A protein surface built mostly of loops sets a binder an awkward chemical problem, because side chains, prolines and exposed backbone lie mingled along an irregular contour, and any polar group stripped of its water needs a new partner. The site considered here was such a surface, bordered by short stretches of helix and strand, on an SRPBCC family protein from Pseudomonadota. The binder was a nanobody of 115 residues. All structures and verdicts on binding came from computed predictions, and none was measured.

Target sequence, possibly a single domain of the protein: MTTVNVSETVAASADDVWRIISDFGGVEPNEMIAGCTVDGEGVGAVRTITLNGGGEIIESLESHDNSAQVFSYAIINDCPLPVKNYLSTVKVSDDGNGGATVDWSSTFEAAGAPEDTVVDLIKGVYKGGIARVRSKLGL

Starting nanobody: QVQLQESGGGLVQAGGSLRLSCAASGSKARIGKITWYRQAPGKQREWVATMPTAILLLYASSVEGRFTLSRDNAKNTVYLQMNSLKPEDTAVYYCNLRQNGVDYWGQGTQVTVSS

Structure prediction before any mutation:
């Protein structure tokens, strides 16, 4: 079992960061992502992320706690990424200085590429996701 | 039901180039997650490159910058362009297709790089 953890600060309040990052269907198109649709609301909602270059990542919202500012999600299809049994947790907390800390972590099994290559890939995905949060906040 | 056929191997001098092909055929064969491995005599099979999507490309550090993946969906074929070949690239190259949780393997193609 492989574990990834990315922790970064954002120069905005935890509430503002949480509002953006916890929007399960709020995945925006970019160079890798063609689009995202979501079916349902709250725990058990399923988002389908369509990739540029082919394939889909289908994820279920496994837990969501607005007061603790934490949610978790799992990949539920045989997706293109070289992972199996993927479960991720995103936590936002006050950094004590008017900003926020985003802790984005996951557990999975690397499949079809070496563990360290997959770790670097997943870290890049999380760093990209946090960069998009900053962008939406004008940072 | 799915068969994989590697081709494009051969003998080449150091610094040369080869293009390997991995063609998928058979009932319901579709290109999905393609991975290239290689095995030199007396050594363990090693990972070379993985193509999870047409634009997400992952390479072993030993080949990054020299090898390039591409695909032709109409032909159900993935290519491995190998440039600046070195004697240590000498191996049998295998492609693997993972489809619906099942792994399919080709029989391999020999690449020999002379110094």
């Amino acid at each position: 079992m492989t574990t990834v953890n990315v922790s970064e600060t954002v120069a905005a309040s935890a509430d503002d960061v949480w509002r953006i990052i916890s929007d399960f269907g709020g995945v925006e198109p970019n160079e890798m992502i063609a689009g995202c649709t979501v079916d349902g609301e709250g725990v058990g909602a399923v988002r389908t992320i369509t990739l540029n270059g082919g394939g889909e990542i289908i994820e279920s919202l496994e837990s969501h706690d607005n007061s603790a500012q934490v949610f978790s999600y799992a990949i539920i299809n045989d997706c293109p990424l070289p992972v199996k049994n993927y479960l991720s947790t995103v936590k936002v907390s006050d950094d004590g200085n008017g900003g926020a800390t985003v802790d984005w972590s996951s557990t999975f099994e690397a499949a079809g590429a070496p563990e360290d290559t997959v770790v670097d890939l997943i870290k890049g995905v999380y760093k990209g996701g946090i960069a998009r949060v900053r962008s939406k906040l004008g940072l | 039901q799915v068969q994989l056929q590697e081709s494009g191997g051969g003998l080449v001098q150091a610094g040369g180039s080869l293009r390997l092909s991995c063609a998928a055929s058979g009932s319901k064969a579709r290109i999905g997650k393609i991975t290239w491995y290689r095995q030199a005599p007396g050594k363990q099979r090693e990972w070379v490159a993985t193509m999870p999507t047409a634009i997400l490309l992952l390479y072993a550090s030993s080949v990054e910058g020299r090898f390039t993946l591409s695909r032709d969906n109409a032909k159900n074929t993935v290519y491995l362009q190998m440039n600046s070949l070195k004697p240590e690239d000498t191996a049998v190259y295998y492609c693997n297709l993972r489809q619906n949780g099942v792994d399919y393997w080709g029989q391999g193609t020999q690449v020999t790089v002379s110094s």

Residues are numbered sequentially along each chain, not by an antibody convention. Every substitution was made in the nanobody, and each mutant was built from and compared with the current lead, initially the starting design.

## Mutant 1: Leu58→Ile

Leu58, in CDR2, rested against Thr117 on a target helix. With isoleucine there, the mutant was far inferior by the score, and the model could not place it reliably on the target. Hydrophobicity was preserved, so branching nearer the backbone may have spoiled the fit.

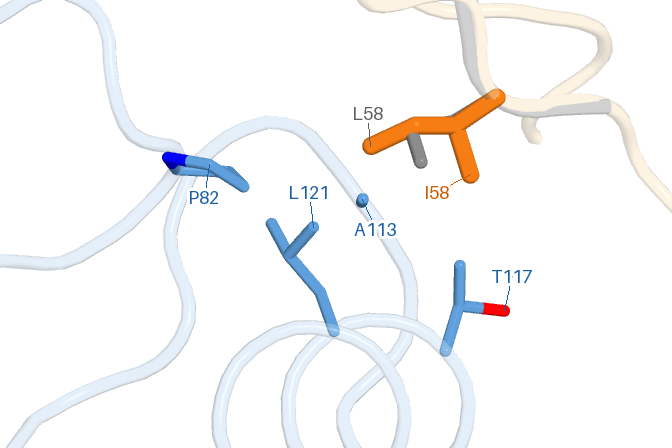
Leu58→Ile beside target Pro82, Ala113, Thr117 and Leu121, with the old side chain gray, the new one orange and the target blue. Here and below, any dashes link polar atoms that lie close in one sampled model; the text counts only contacts that most of the models share.

## Mutant 2: Ala54→Lys

Ala54 of CDR2 lay against target Gly53, their backbones joined by a hydrogen bond. Lysine made the nanobody less likely to bind, by the model. Its placement became uncertain, perhaps because a long, charged side chain suited so close an approach poorly.

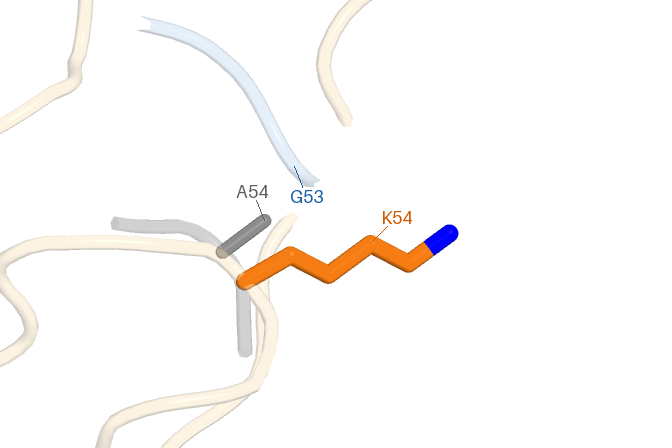
Ala54→Lys beside target Gly53.

## Mutant 3: Ala54→Val

Valine next replaced the same alanine opposite target Gly53. The score rated this mutant far inferior, and no dependable complex emerged. A β-branched side chain could have crowded the backbone pairing or strained the loop.

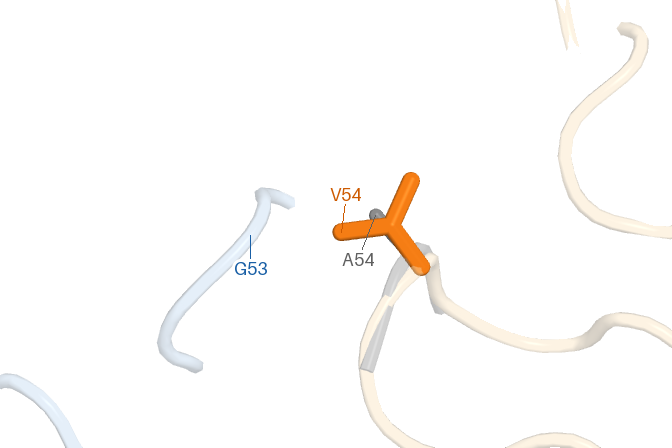
Ala54→Val near target Gly53.

## Mutant 4: Thr35→Gln

Thr35, in CDR1, only grazed target Gly112. By the model, the glutamine mutant was much less likely to bind. With its orientation unresolved, one could only suspect that the longer side chain lacked room.

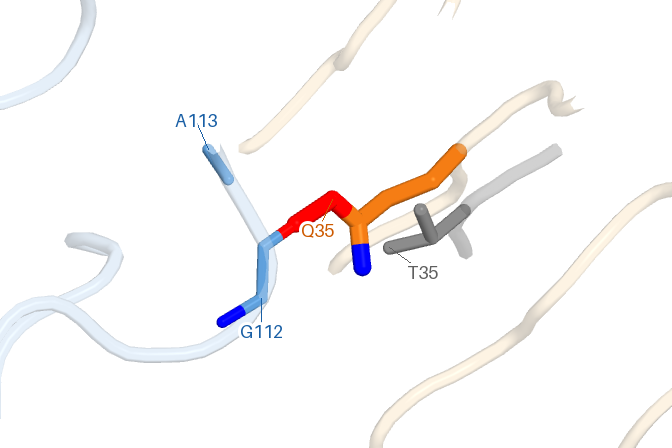
Thr35→Gln beside target Gly112 and Ala113.

## Mutant 5: Pro52→Tyr

Pro52 of CDR2 made glancing contact with target Pro80 and Pro82. Tyrosine proved far inferior by the score. No trustworthy arrangement was found, and the aromatic ring was plausibly too large for the space beside these prolines.

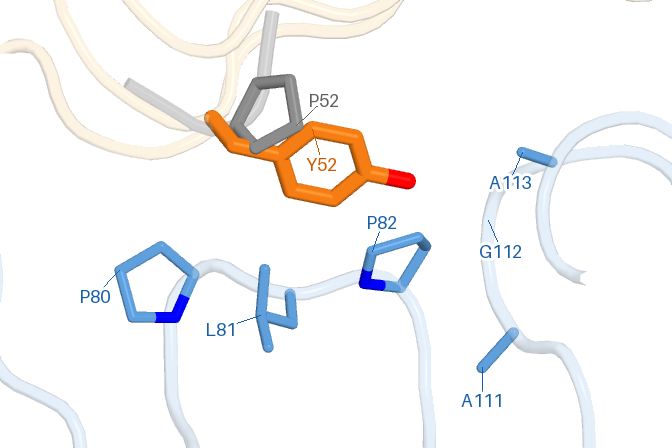
Pro52→Tyr among target Pro80, Leu81, Pro82 and Ala111 to Ala113.

## Mutant 6: Lys33→Asp/Ala54→Gly

Lys33 of CDR1 lay along target Pro80 and hydrogen-bonded to the backbone of target Cys79 and Leu81, while Ala54 paired with target Gly53. The double mutant was much less likely to bind, by the model, and had no well-defined position. Aspartate cannot donate hydrogen bonds to carbonyls as lysine does, but its effect could not be separated from that of the glycine.

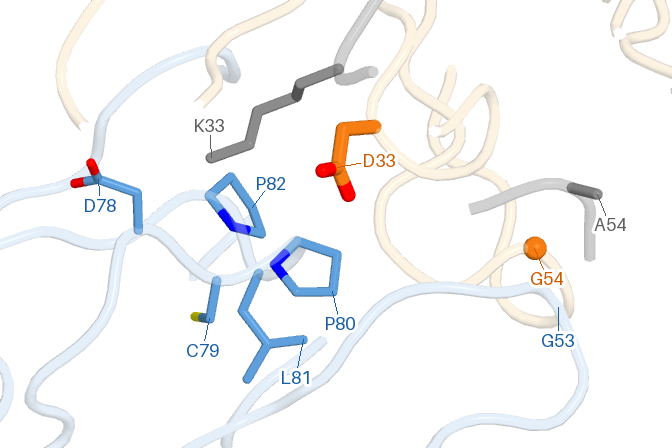
Lys33→Asp/Ala54→Gly with target Gly53 and Asp78 to Pro82.

## Mutant 7: Thr53→Met

The nanobody's Thr53, in CDR2, leaned on target Pro80. Methionine gave a far inferior design by the score, with no reliable binding geometry. A long, nonpolar side chain may have been mismatched with the exposed target backbone nearby.

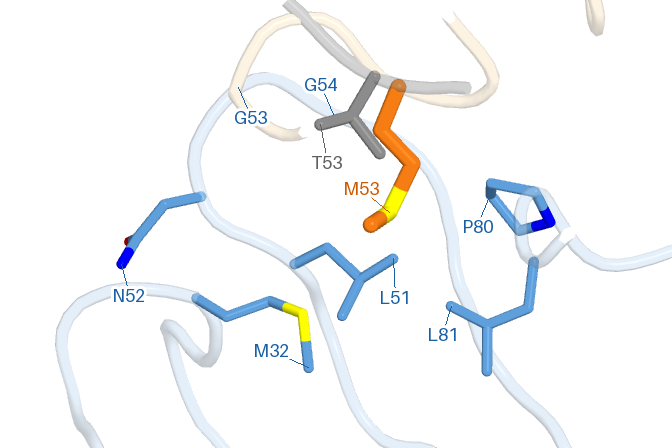
Thr53→Met near target Met32, Leu51 to Gly54, Pro80 and Leu81.

## Mutant 8: Ala54→Gly

This time the methyl group of Ala54, next to target Gly53, was removed on its own. The model judged binding much less likely and left the complex ill defined. Glycine may have cost packing and loosened the loop. It was also enough to account for the outcome of mutant 6, leaving the aspartate's effect unknown.

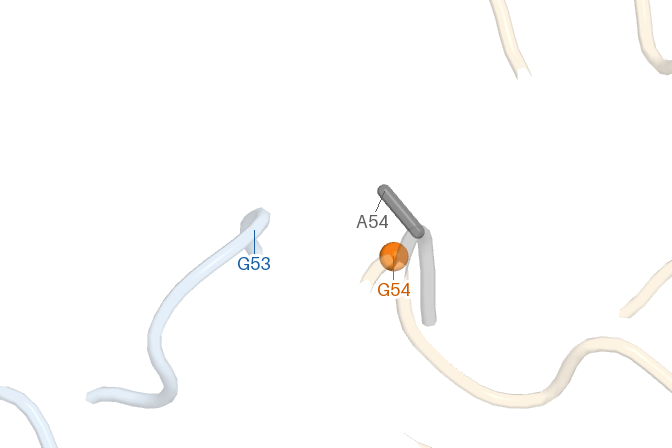
Ala54→Gly opposite target Gly53.

## Mutant 9: Thr53→Asn

Asparagine replaced the threonine that touched target Pro80. The mutant was superior by the score and became the current lead. Asn53 lay against target Gly53 and Gly54 instead, and hydrogen-bonded to the backbone of the latter. Glycines leave their backbone accessible, which probably suited a short amide better than it had suited methionine.

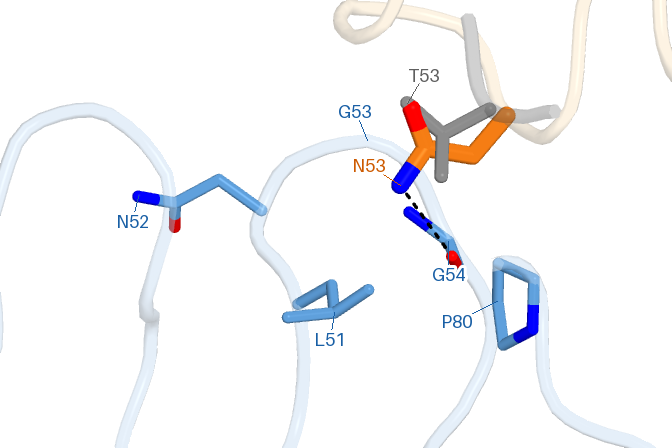
Thr53→Asn beside target Leu51 to Gly54 and Pro80.

## Mutant 10: Gly32→Asn

Gly32 of CDR1 had no persistent contact with the target. By the model, asparagine left the nanobody less likely to bind. It made no lasting contact either, so the contacts did not explain the loss.

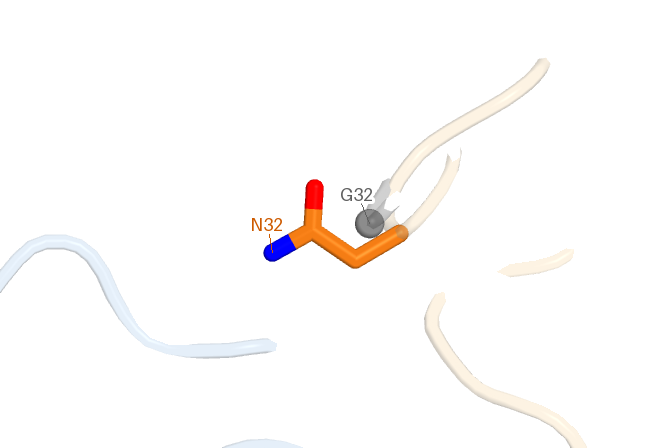
Gly32→Asn, with no target residue near enough to be drawn.

## Mutant 11: Lys33→Arg

Lys33 reached past target Pro80 to the backbone of target Cys79 and Leu81. The arginine mutant was far superior by the score and took over as the current lead. Arg33 kept only the hydrogen bonding to target Leu81, so added contacts were not the explanation. Its longer reach and flat guanidinium group may have met that backbone with better geometry.

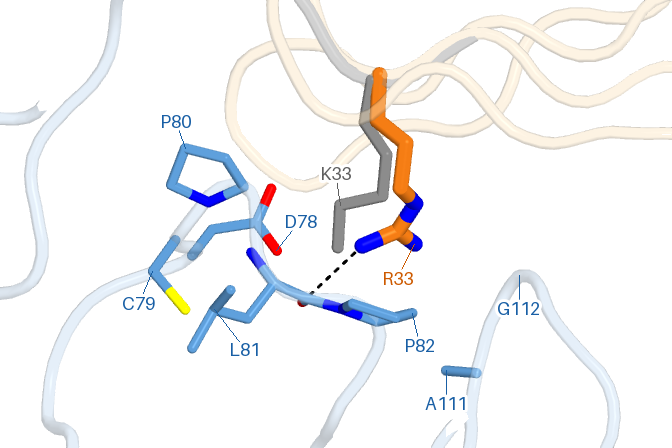
Lys33→Arg beside target Asp78 to Pro82, Ala111 and Gly112.

## Mutant 12: Pro52→Val/Gly101→Tyr

In the current lead, Pro52 sat against target Pro80, and Gly101 of CDR3 hydrogen-bonded through its backbone to target Asp78. The model found the double mutant more likely to bind, and both substitutions were carried forward.

Val52 touched target Leu81 as well as Pro80. Tyr101 kept the glycine's bond, lay against target Asn77 and Asp78, and also bonded to the latter's backbone. Arg33 gained a hydrogen bond to the backbone of target Pro80. Either substitution might have tightened the fit, and this mutant alone could not distinguish them.

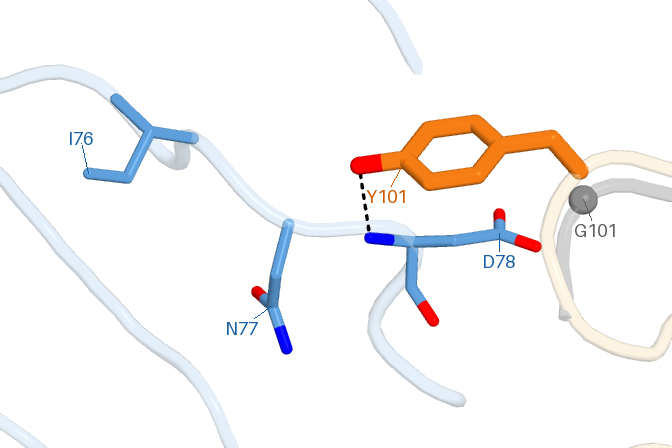
Gly101→Tyr beside target Ile76, Asn77 and Asp78.

## Mutant 13: Leu58→Gln

Glutamine was tried in place of the leucine resting on target Thr117. By the score, the result was far inferior. Gln58 still touched that threonine, so contact alone was insufficient. Together with the isoleucine mutant, this suggested that both leucine's shape and its nonpolar character mattered.

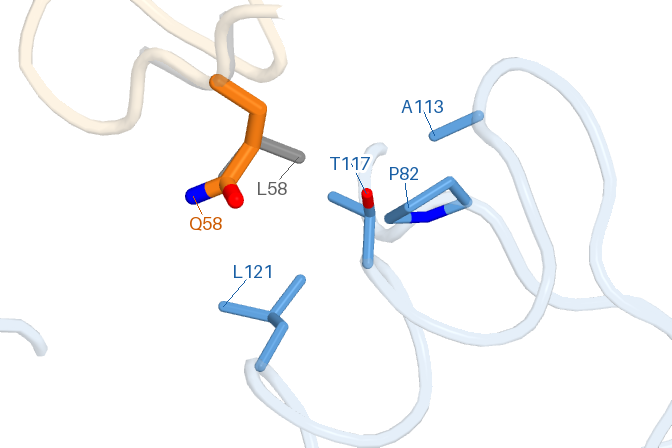
Leu58→Gln near target Pro82, Ala113, Thr117 and Leu121.

## Mutant 14: Arg33→Gly

Arg33 hydrogen-bonded to the backbone of target Pro80 and Leu81. Without its side chain, the nanobody was less likely to bind, by the model.

Gly33 made no stable contact. The nanobody's Arg98 gave up its packing against target Asp78 and bonded to the backbone of target Cys79 and Leu81. Its Arg71 bonded to the backbone of target Gly53, and Tyr101 lost touch with target Asn77. Another arginine thus served the vacated loop, apparently without fully compensating.

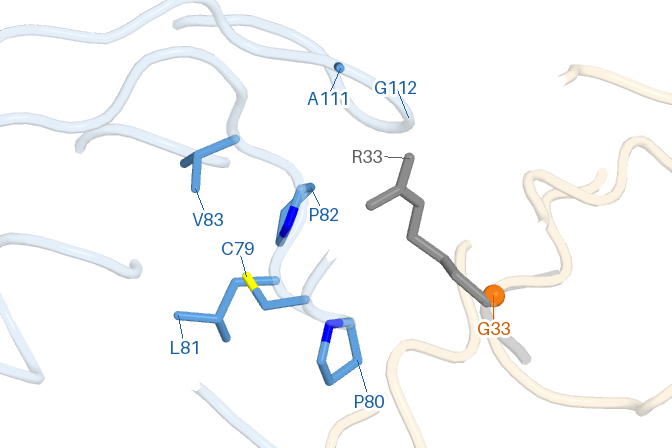
Arg33→Gly beside target Cys79 to Val83, Ala111 and Gly112.

## Mutant 15: Tyr101→Gly

Tyr101, which lay against and bonded to the target's Asn77–Asp78 segment, was returned to glycine. The mutant was comparable by the score, and the current lead kept its tyrosine.

The bond from the nanobody backbone to target Asp78 survived, although the tyrosine's other contacts and Arg98's packing against that aspartate were lost. Since this mutant retained Val52, the gain in mutant 12 probably came mainly from the valine, a compact hydrophobe that fitted where tyrosine apparently had not.

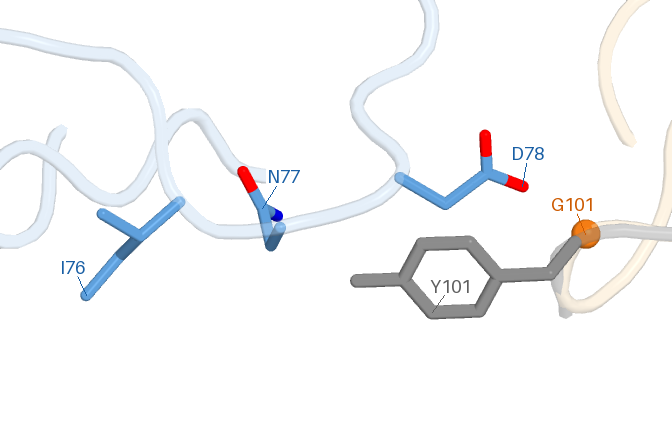
Tyr101→Gly near target Ile76, Asn77 and Asp78.

## Mutant 16: Ala54→Ser

Serine added a hydroxyl to the alanine paired with target Gly53. By the model, binding was about as likely as before, and alanine was retained. Ser54 preserved the packing and backbone pairing and added a hydrogen bond to the same glycine, perhaps only repaying the cost of dehydrating its hydroxyl. The position seemed to need a side chain, but a very small one.

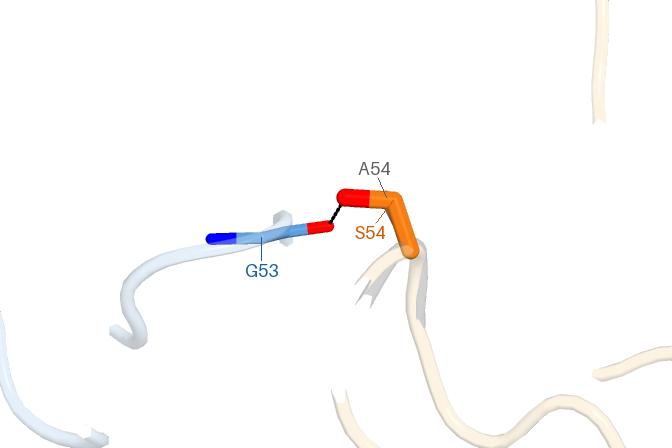
Ala54→Ser next to target Gly53.

## Mutant 17: Arg33→Lys

Lysine was restored in place of the arginine bonded to the backbone of target Pro80 and Leu81. This reversion was inferior by the score.

Lys33 merely brushed target Cys79 to Pro82 and Ala111. The nanobody's Thr35 lost its bond to the backbone of target Gly112 while Trp47 gained one, and Leu56 parted from target Met32. Positive charge alone evidently did not reproduce arginine's effect.

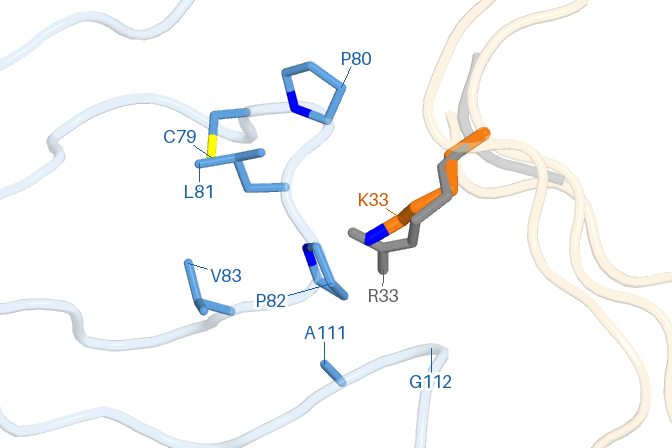
Arg33→Lys beside target Cys79 to Val83, Ala111 and Gly112.

## Mutant 18: Thr50→Asp/Leu58→Arg

Thr50 of CDR2 hydrogen-bonded to the backbone of target Gly112, and Leu58 met target Thr117. The model rated the double mutant much less likely to bind and could not settle on its position. Burying a charge at either site might have been costly, but neither substitution was tested alone.

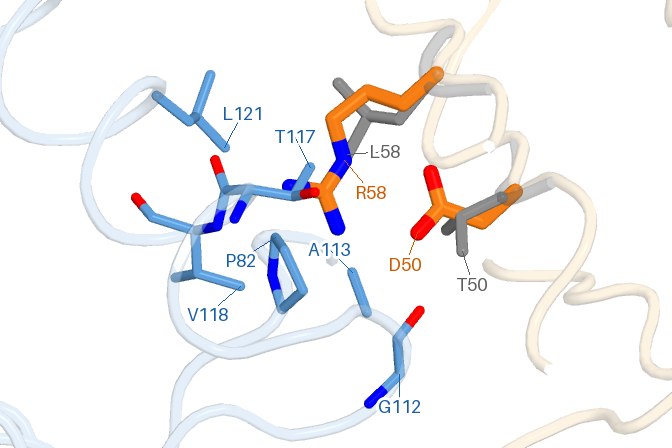
Thr50→Asp/Leu58→Arg, laid onto the earlier design's pose, near target Pro82, Gly112, Ala113, Thr117, Val118 and Leu121.

## What the target asked of a binder

The best design was mutant 12, carrying Lys33→Arg/Pro52→Val/Thr53→Asn/Gly101→Tyr. It was far superior to the starting nanobody by the score, and its interface was predicted with confidence.

Final nanobody: QVQLQESGGGLVQAGGSLRLSCAASGSKARIGRITWYRQAPGKQREWVATMVNAILLLYASSVEGRFTLSRDNAKNTVYLQMNSLKPEDTAVYYCNLRQNYVDYWGQGTQVTVSS

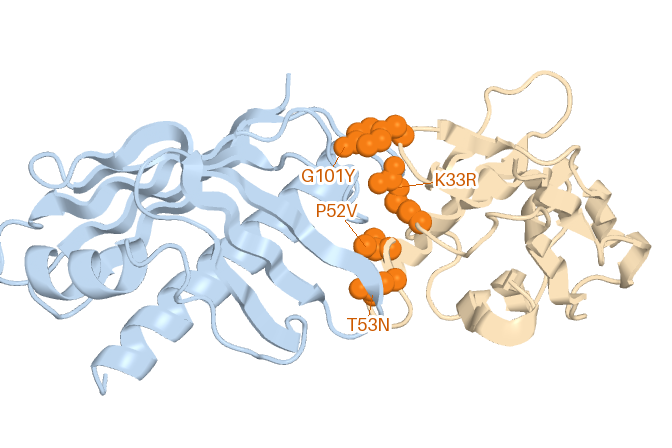
The whole final complex, with the target pale blue, the nanobody pale orange and the side chains that differ from the start as orange spheres.

The predictions favored a binder that satisfied exposed target backbone with well-placed polar groups. Arginine at position 33 served the backbone of target Pro80 and Leu81, and asparagine at 53 that of target Asn52 and Gly54. Alanine or serine at 54 allowed close pairing with target Gly53, while Thr35 and Thr50 bonded to target Gly112.

Around these bonds, the model preferred closely fitted nonpolar side chains: valine at 52 against target Pro80 and Leu81, and leucine at 58 against target Thr117. The nanobody's Trp47, Ile55 and Leu56 added packing, and Arg98 formed a salt bridge with target Asp78, though none of these was varied. Position 101 bonded to that aspartate through its backbone and accepted glycine or tyrosine.

The predictions argued against longer or bulkier replacements such as glutamine at 35, tyrosine at 52 and methionine at 53, and against glycine, valine or lysine at 54. They also disfavored replacing Gly32 with asparagine, Arg33 with lysine or glycine, and Leu58 with glutamine or even its isomer, isoleucine.